# Nanobody variants against bacterial Mini-ribonuclease 3

Target, Mini-ribonuclease 3: MQTLTEKQVNAYSPLALAFLGDSVYECMMRSRILGSANMPNAKLHNLTIRRVCAEYQSAAVDVILPMLTEQEQTVLRRGRNATGNTVPKHADVQTYRRATALECLFGYLHLLGRQDRLEELFAPIWNMELPTEE

Starting nanobody, numbered sequentially along the chain: EVQLVESGGGLVQPGGSLTLSCAASGFTISDYTLAWYRQAPGKKRELVAGISSLGFKYYMDSVKGRFTISRDNAKNSVYLQMNSLRAEDTAVYYCAAIRDGDSGYDYWGQGTLVTVSS

Co-folded model of the target and the binder:
Amino acid sequence: MQTLTEKQVNAYSPLALAFLGDSVYECMMRSRILGSANMPNAKLHNLTIRRVCAEYQSAAVDVILPMLTEQEQTVLRRGRNATGNTVPKHADVQTYRRATALECLFGYLHLLGRQDRLEELFAPIWNMELPTEE
Amino acid sequence: EVQLVESGGGLVQPGGSLTLSCAASGFTISDYTLAWYRQAPGKKRELVAGISSLGFKYYMDSVKGRFTISRDNAKNSVYLQMNSLRAEDTAVYYCAAIRDGDSGYDYWGQGTLVTVSS
């Protein structure tokens, strides 16, 4: 895909950016999981679900927030603020909004061709610790 | 009415340990992400560790393996266990809480000083 200018990328709605960013994030996560070792398929699914869910993505926002430029923070806010009353029914609307914000940022960086920046932000997200099972 | 109050700071030798506590009042922490930040003189405030409402934990690289964050929703408190302390850990440590932030935290504590020196 042709690299877009910042003006062109910012012309997309935040939800359109999040639509793309959902796939970008999941691809990066699945690539890390698969590369870590040969595992039974059930274990691969468990690791994937726990790291691509809205809760994990919401926590990831806090991890990367101090690393972000002002412009990246603006993109994050656009994604968070775009999720108004369209959130699927579940227990935590704010978790969904924050997850969408992360996806918006990933879509934005992807369309700009900033794979190096995506990898830079993704590394600490990958290093987050999952909650204990109990 | 809303407060986050840190405690447990003090003077400690390199290699020592401290436990910081942060007690919340005026709101219930159960739906909040809680974080510890620190600020050394002349430096920007930096994220040290965080714990989400569902227990996801994160740490800055320089403290990973040495510091452990935990939360106790029943006591409305968050903790930072700091082991193997180094001089560069010297800072004022702040507790912060966020539920619906866009780029900021909803509540901040006043801070507690940690000094690591011989």

All structures and binding outcomes here are computational predictions, not measurements.

## G101->A

In the binder's CDR3, G101 makes a backbone hydrogen bond to target R80. The predicted outcome of G101->A is no real change in binding, and the starting design is kept. The variant has no reliable pose, so the fate of that bond is unknown.

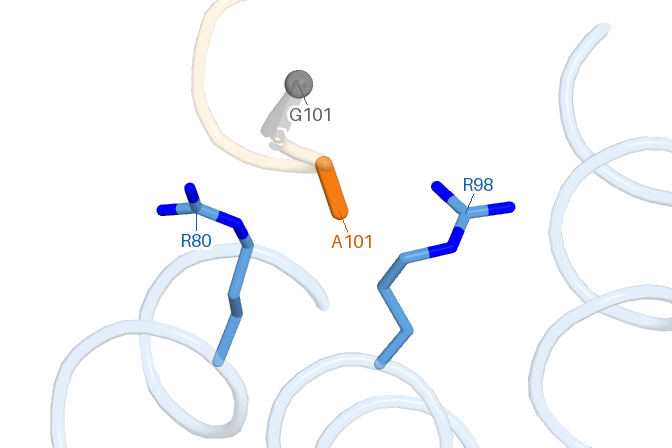
G101->A laid onto the earlier design's pose, with the old residue in gray, the new one in orange and target R80 and R98 in blue. Throughout, dashed lines are the polar contacts of just the one model drawn; some don't hold up in repeat predictions, and the text doesn't count them.

## D100->G

Binder D100, also in CDR3, rests against target Q94. Versus the best design so far, D100->G is predicted to bind about equally well and is not adopted. The glycine only grazes target R98, which suggests that the aspartate side chain adds little in this design.

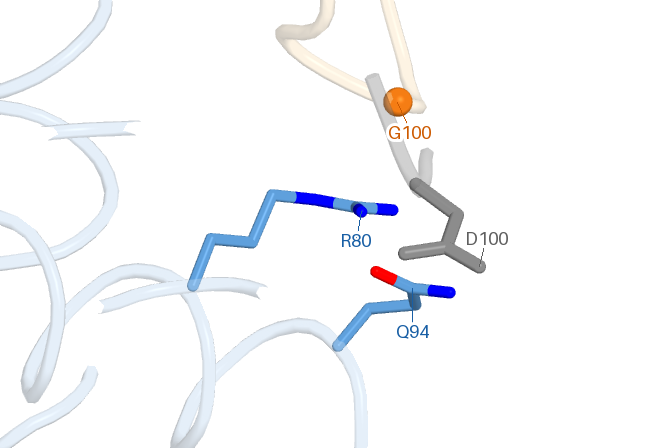
D100->G, with target R80 and Q94.

## Y59->K

Binder Y59 in CDR2 lies against target E129. With Y59->K, predicted association is disfavored relative to the best design so far. No dependable pose emerges. Although lysine could in principle pair with the glutamate, a positive charge here appears not to help.

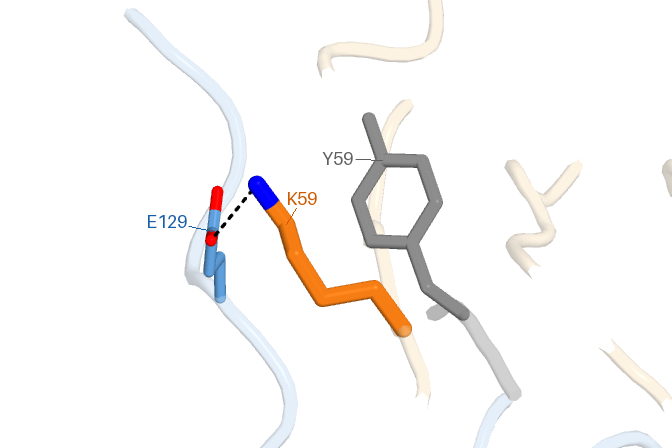
Y59->K, with target E129.

## L54->D/Y58->N/R99->N/D100->S

In CDR2, binder L54 contacts target E55 and binder Y58 contacts target V63. In CDR3, R99 brushes target R98 and D100 meets target Q94. The predicted outcome of the four mutations is a loss of binding. The variant cannot be placed reliably. An acid beside target E55 and the loss of a ring over target V63 are plausible causes, but neither is isolated.

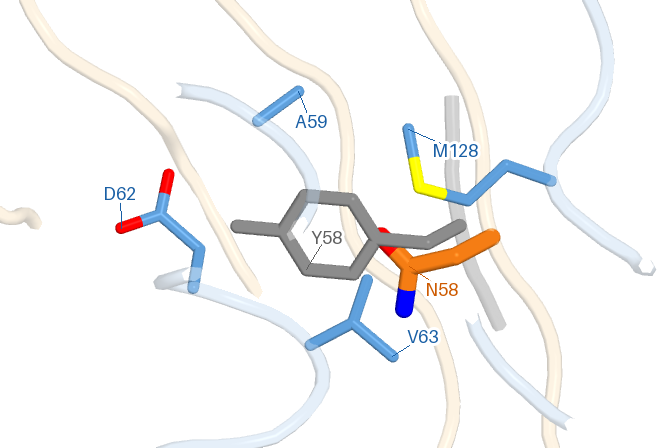
Y58->N, with target A59, D62, V63 and M128.

## K57->R/D100->S/D102->Y/Y105->R

Binder K57 in CDR2 shares a backbone hydrogen bond with target E129. In CDR3, D100 and D102 contact target Q94 and R77, respectively, and Y105 skims target D62. Versus the best design so far, the variant is predicted to bind worse. Its pose is uncertain, though removing two acids near an arginine-rich surface may contribute.

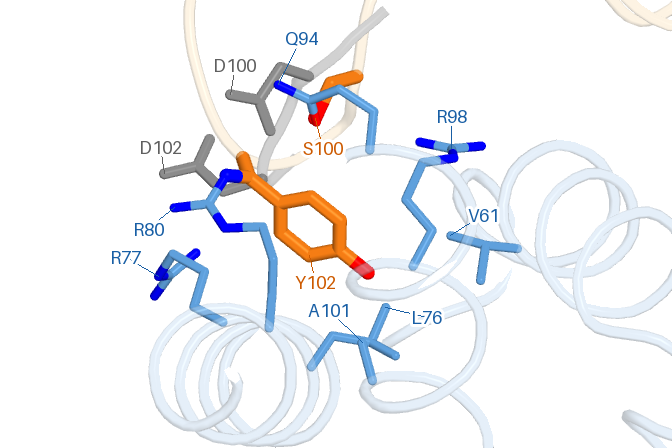
D102->Y/D100->S, with target R77, R80, Q94 and R98 among the residues drawn.

## D102->N

This mutation converts binder D102, which lies against target R77, to a neutral amide. Predicted association is disfavored relative to the best design so far. New contacts cannot be assigned. Asparagine probably gives up attraction to the target's arginines without adding nonpolar surface in return.

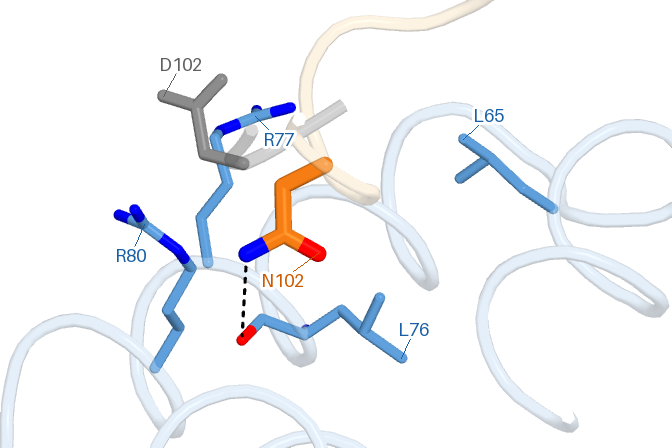
D102->N, with target L65, L76, R77 and R80.

## Y58->K

Binder Y58 in CDR2 sits on target V63. The computed outcome of Y58->K is a loss of binding. There is no trustworthy pose, but a flexible, charged side chain is likely a poor substitute for an aromatic ring against valine.

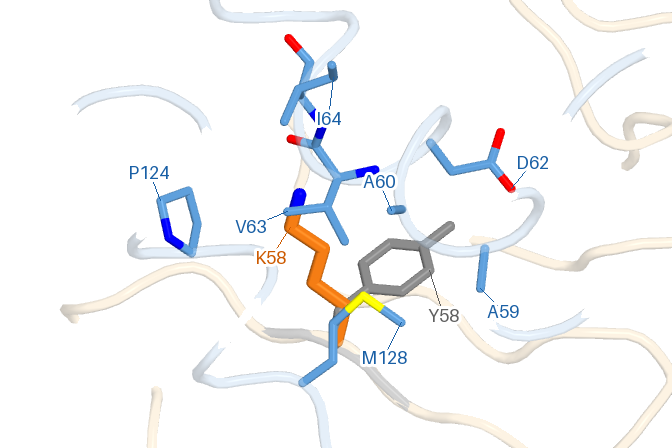
Y58->K laid onto the earlier design's pose, with target residues including D62, V63, P124 and M128.

## Y105->G

Binder Y105 in CDR3 makes only glancing contact with target D62. Versus the best design so far, Y105->G is predicted to bind about as well, and the starting design stays. The pose is unresolved, but tolerance of so large a truncation suggests that this ring is peripheral.

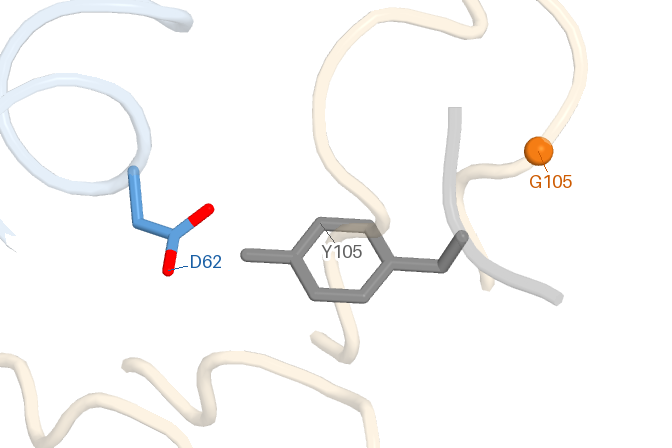
Y105->G, with target D62.

## L54->R/G55->I/K57->H/G101->Q

Binder L54 contacts target E55, and its CDR2 neighbor G55 lightly touches target E129 and P131. Binder K57 and G101 make backbone hydrogen bonds to target E129 and R80, respectively. With all four replaced, predicted association is disfavored relative to the best design so far. No clear pose is found. Enlarging two glycines may crowd or strain the loops, but no single mutation can be blamed.

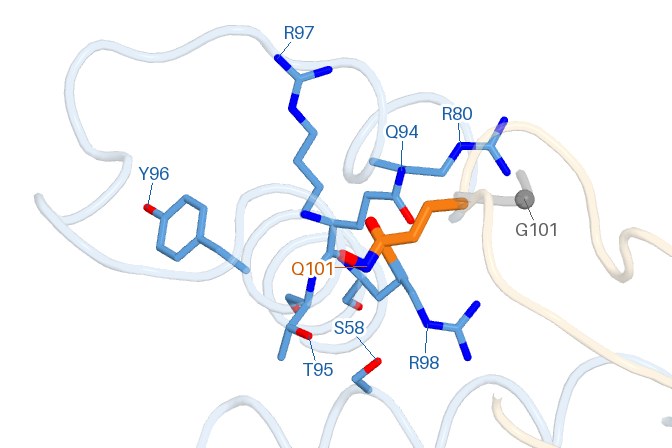
G101->Q, with target residues including R80, Q94 and R98.

## K57->F

Binder K57 pairs its backbone with that of target E129. The predicted outcome of K57->F is a gain in binding, and the mutation is carried forward.

The backbone bond persists, and the new ring also lies against target E129. Elsewhere, binder Y37 gains contact with target P66 and binder I98 with target D62 and L65, while binder Y59 leaves target E129. The gain may come from this added packing, both local and distant.

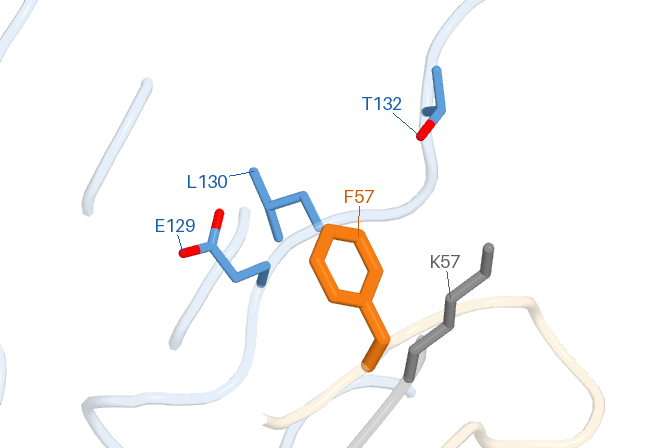
K57->F, with target E129, L130 and T132.

## F56->Y/F57->K/D102->M/S103->D

Binder F56 in CDR2 nestles among target E55, Y56, A59, M128, L130 and P131, and binder F57 engages target E129. In this design's CDR3, D102 forms a salt bridge with target R80, while S103 has no stable partner. Versus the best design so far, the variant is predicted to bind better. All four mutations are carried forward, including the return to lysine at position 57.

The pose shifts. Binder Y56 keeps the same six neighbors, and binder K57 keeps the backbone bond. Binder M102 reaches target L76, R77, R80, R98 and A101, while binder D103 takes over the salt bridge to target R80. Binder L47, Y58 and Y59 gain contacts with target P66, D62 and E129, respectively, and binder I98 loses its packing against target D62, L65 and P66.

Methionine plausibly suits a patch built from leucine, alanine and the aliphatic stems of arginines, with the adjacent aspartate preserving charge pairing. The individual contributions are not separated.

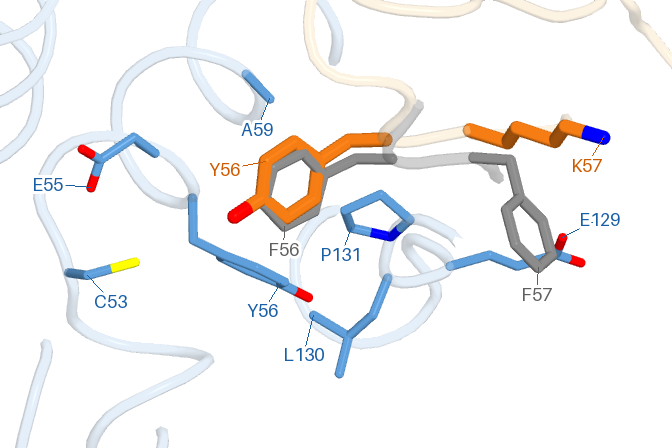
F56->Y/F57->K, with target C53, E55, Y56, A59, E129, L130 and P131.

## G101->D

Binder G101 now just brushes target L65. For the binder carrying G101->D, predicted association is disfavored relative to the best design so far.

The new aspartate forms a salt bridge with target R80, but binder D100 loses its own bridge to that arginine. Binder M102 exchanges contact with target R77 for target V61, and binder L47 leaves target P66. The added acid seems to compete for a partner that is already engaged.

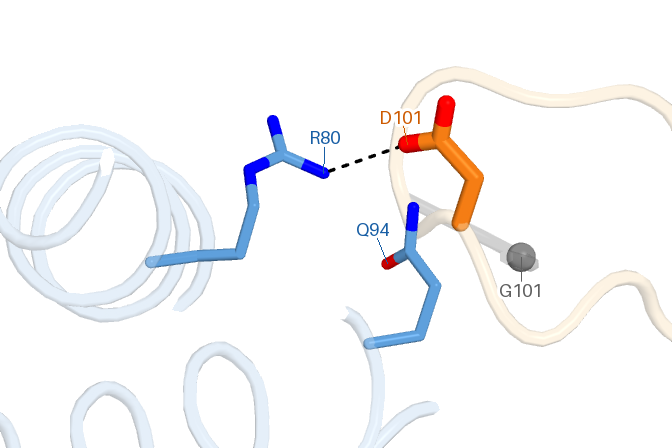
G101->D, with the old binder laid onto the new pose, beside target R80 and Q94.

## T33->N/Y56->K/Y58->N/M102->D

Binder T33 in CDR1 touches and hydrogen-bonds to target D62. Binder Y56 occupies the site around target A59 and L130, binder Y58 covers target D62 and V63, and binder M102 lies in the patch around target L76. The predicted outcome of the four mutations is a large loss of binding. No reliable pose remains. Making three packing residues polar or charged at once likely undermines both the CDR2 and CDR3 contacts.

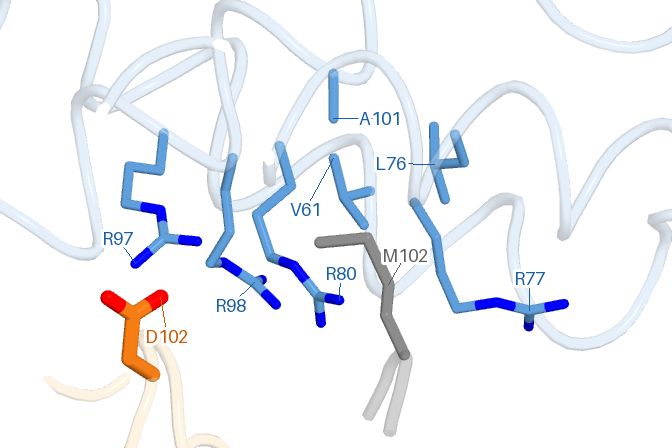
M102->D laid onto the earlier design's pose, with target residues including L76, R77, R80, R98 and A101.

## S52->F

Binder S52 in CDR2 is in marginal contact with target A59. Versus the best design so far, S52->F is predicted to bind worse.

The ring meets target A59, D62 and V63. Binder Y58 and M102 gain contacts with target P124 and V61, respectively, and binder D61 hydrogen-bonds to target N127. However, binder L47 leaves target P66, binder Y58 leaves target D62, and binder D100 loses its backbone bond to target R98. The added bulk may displace interactions worth more than those it creates.

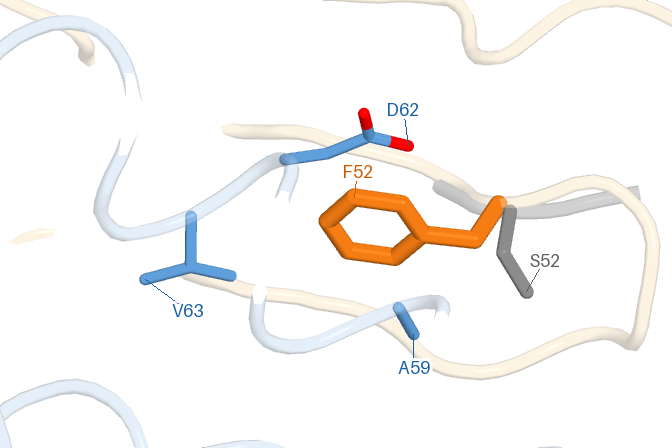
S52->F, with target A59, D62 and V63.

## Y56->F/Y58->K/Y59->R/M102->W

Binder Y56, Y58 and Y59 span a surface that includes target A59, V63 and E129, while binder M102 sits among target R77, R80 and R98. With all four replaced, predicted association is strongly disfavored relative to the best design so far.

The contacts cannot be resolved. The result agrees with the earlier losses from lysine at binder positions 58 and 59, and tryptophan may be too bulky at 102. Phenylalanine at 56 is a less likely cause, since it previously had the same neighbors as tyrosine.

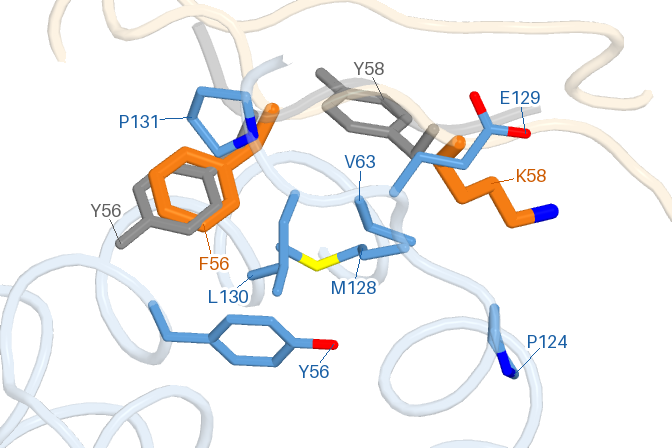
Y56->F/Y58->K, with target Y56, V63, P124 and M128 to P131.

## K57->I/R99->Q/D100->I/D103->Y

Binder K57 bonds to the backbone of target E129, and binder R99 grazes target Q94 and R98. Binder D100 and D103 both form salt bridges with target R80, and the former also makes a backbone bond to target R98. The computed outcome of the four mutations is a large loss of binding.

Binder I57 retains the backbone bond and binder I100 leans on target R98, but binder Q99 and Y103 find no lasting partner. Binder L47, Y58 and K64 lose their interactions with target P66, D62 and N127, respectively. Removal of both salt bridges is a likely cause, though it is not tested alone.

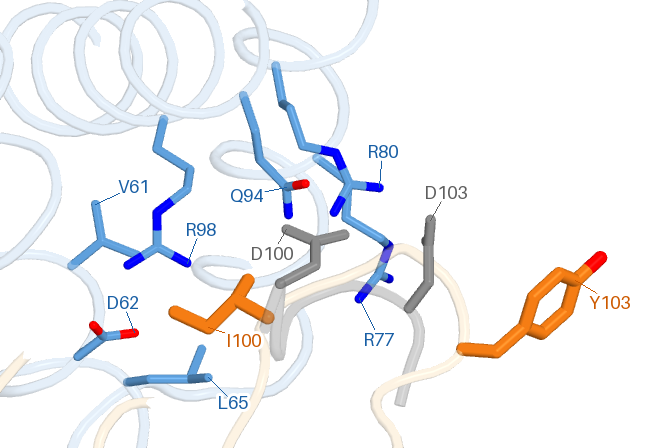
D100->I/D103->Y, with target residues including R77, R80, Q94 and R98.

## I98->L

Binder I98 in CDR3 only skims target D62. Versus the best design so far, I98->L is predicted to bind better and is kept. Leucine makes just light contact with target D62 and R98, so its contacts do not explain the gain.

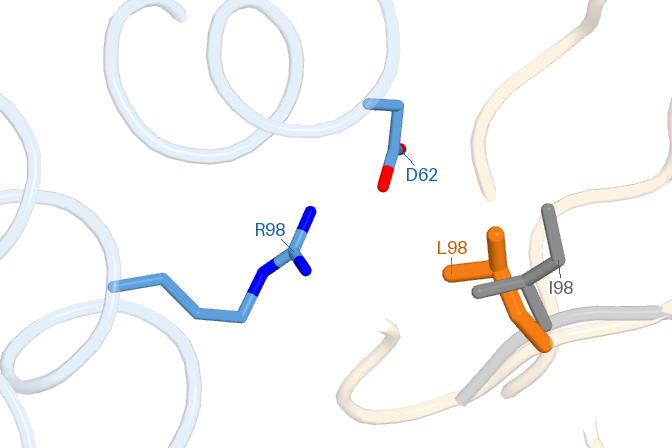
I98->L, with target D62 and R98.

## F56->Y/I98->L/D102->M/S103->D

The best design overall carries these four mutations. It is predicted to bind far better than the start, with moderate confidence in the modelled interface.

Final sequence: EVQLVESGGGLVQPGGSLTLSCAASGFTISDYTLAWYRQAPGKKRELVAGISSLGYKYYMDSVKGRFTISRDNAKNSVYLQMNSLRAEDTAVYYCAALRDGMDGYDYWGQGTLVTVSS

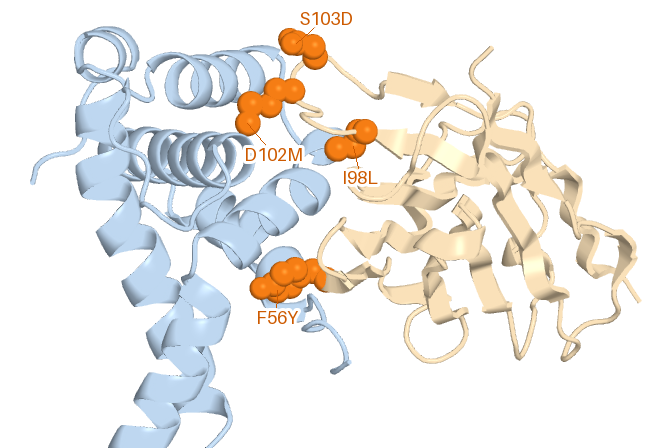
The final complex, with the target in pale blue, the binder in pale orange and side chains that differ from the start as orange spheres.

## What the predictions favor

In CDR2, the predictions favor an aromatic residue at binder position 56, between the target helix bearing E55, Y56 and A59 and the target loop bearing L130 and P131. They also favor keeping binder Y58 over target D62 and V63, and binder Y59 against target E129. Binder position 57 bonds through its backbone, whether it holds lysine, phenylalanine or isoleucine. Binder T33 and L54 add contacts with target D62 and E55, and the binder's framework residues L47 and K64 with target P66 and N127.

In CDR3, the favored arrangement combines nonpolar packing with negative charge: methionine at 102 in the patch around target L76 and A101, and aspartates at 100 and 103 paired with target R80. Leucine is preferred to isoleucine at binder position 98.

The predictions argue against lysine at binder positions 58 and 59, a bulky ring at 52, a further acid at 101 once target R80 is engaged, and combinations that strip CDR3 of the acids facing the target's arginines.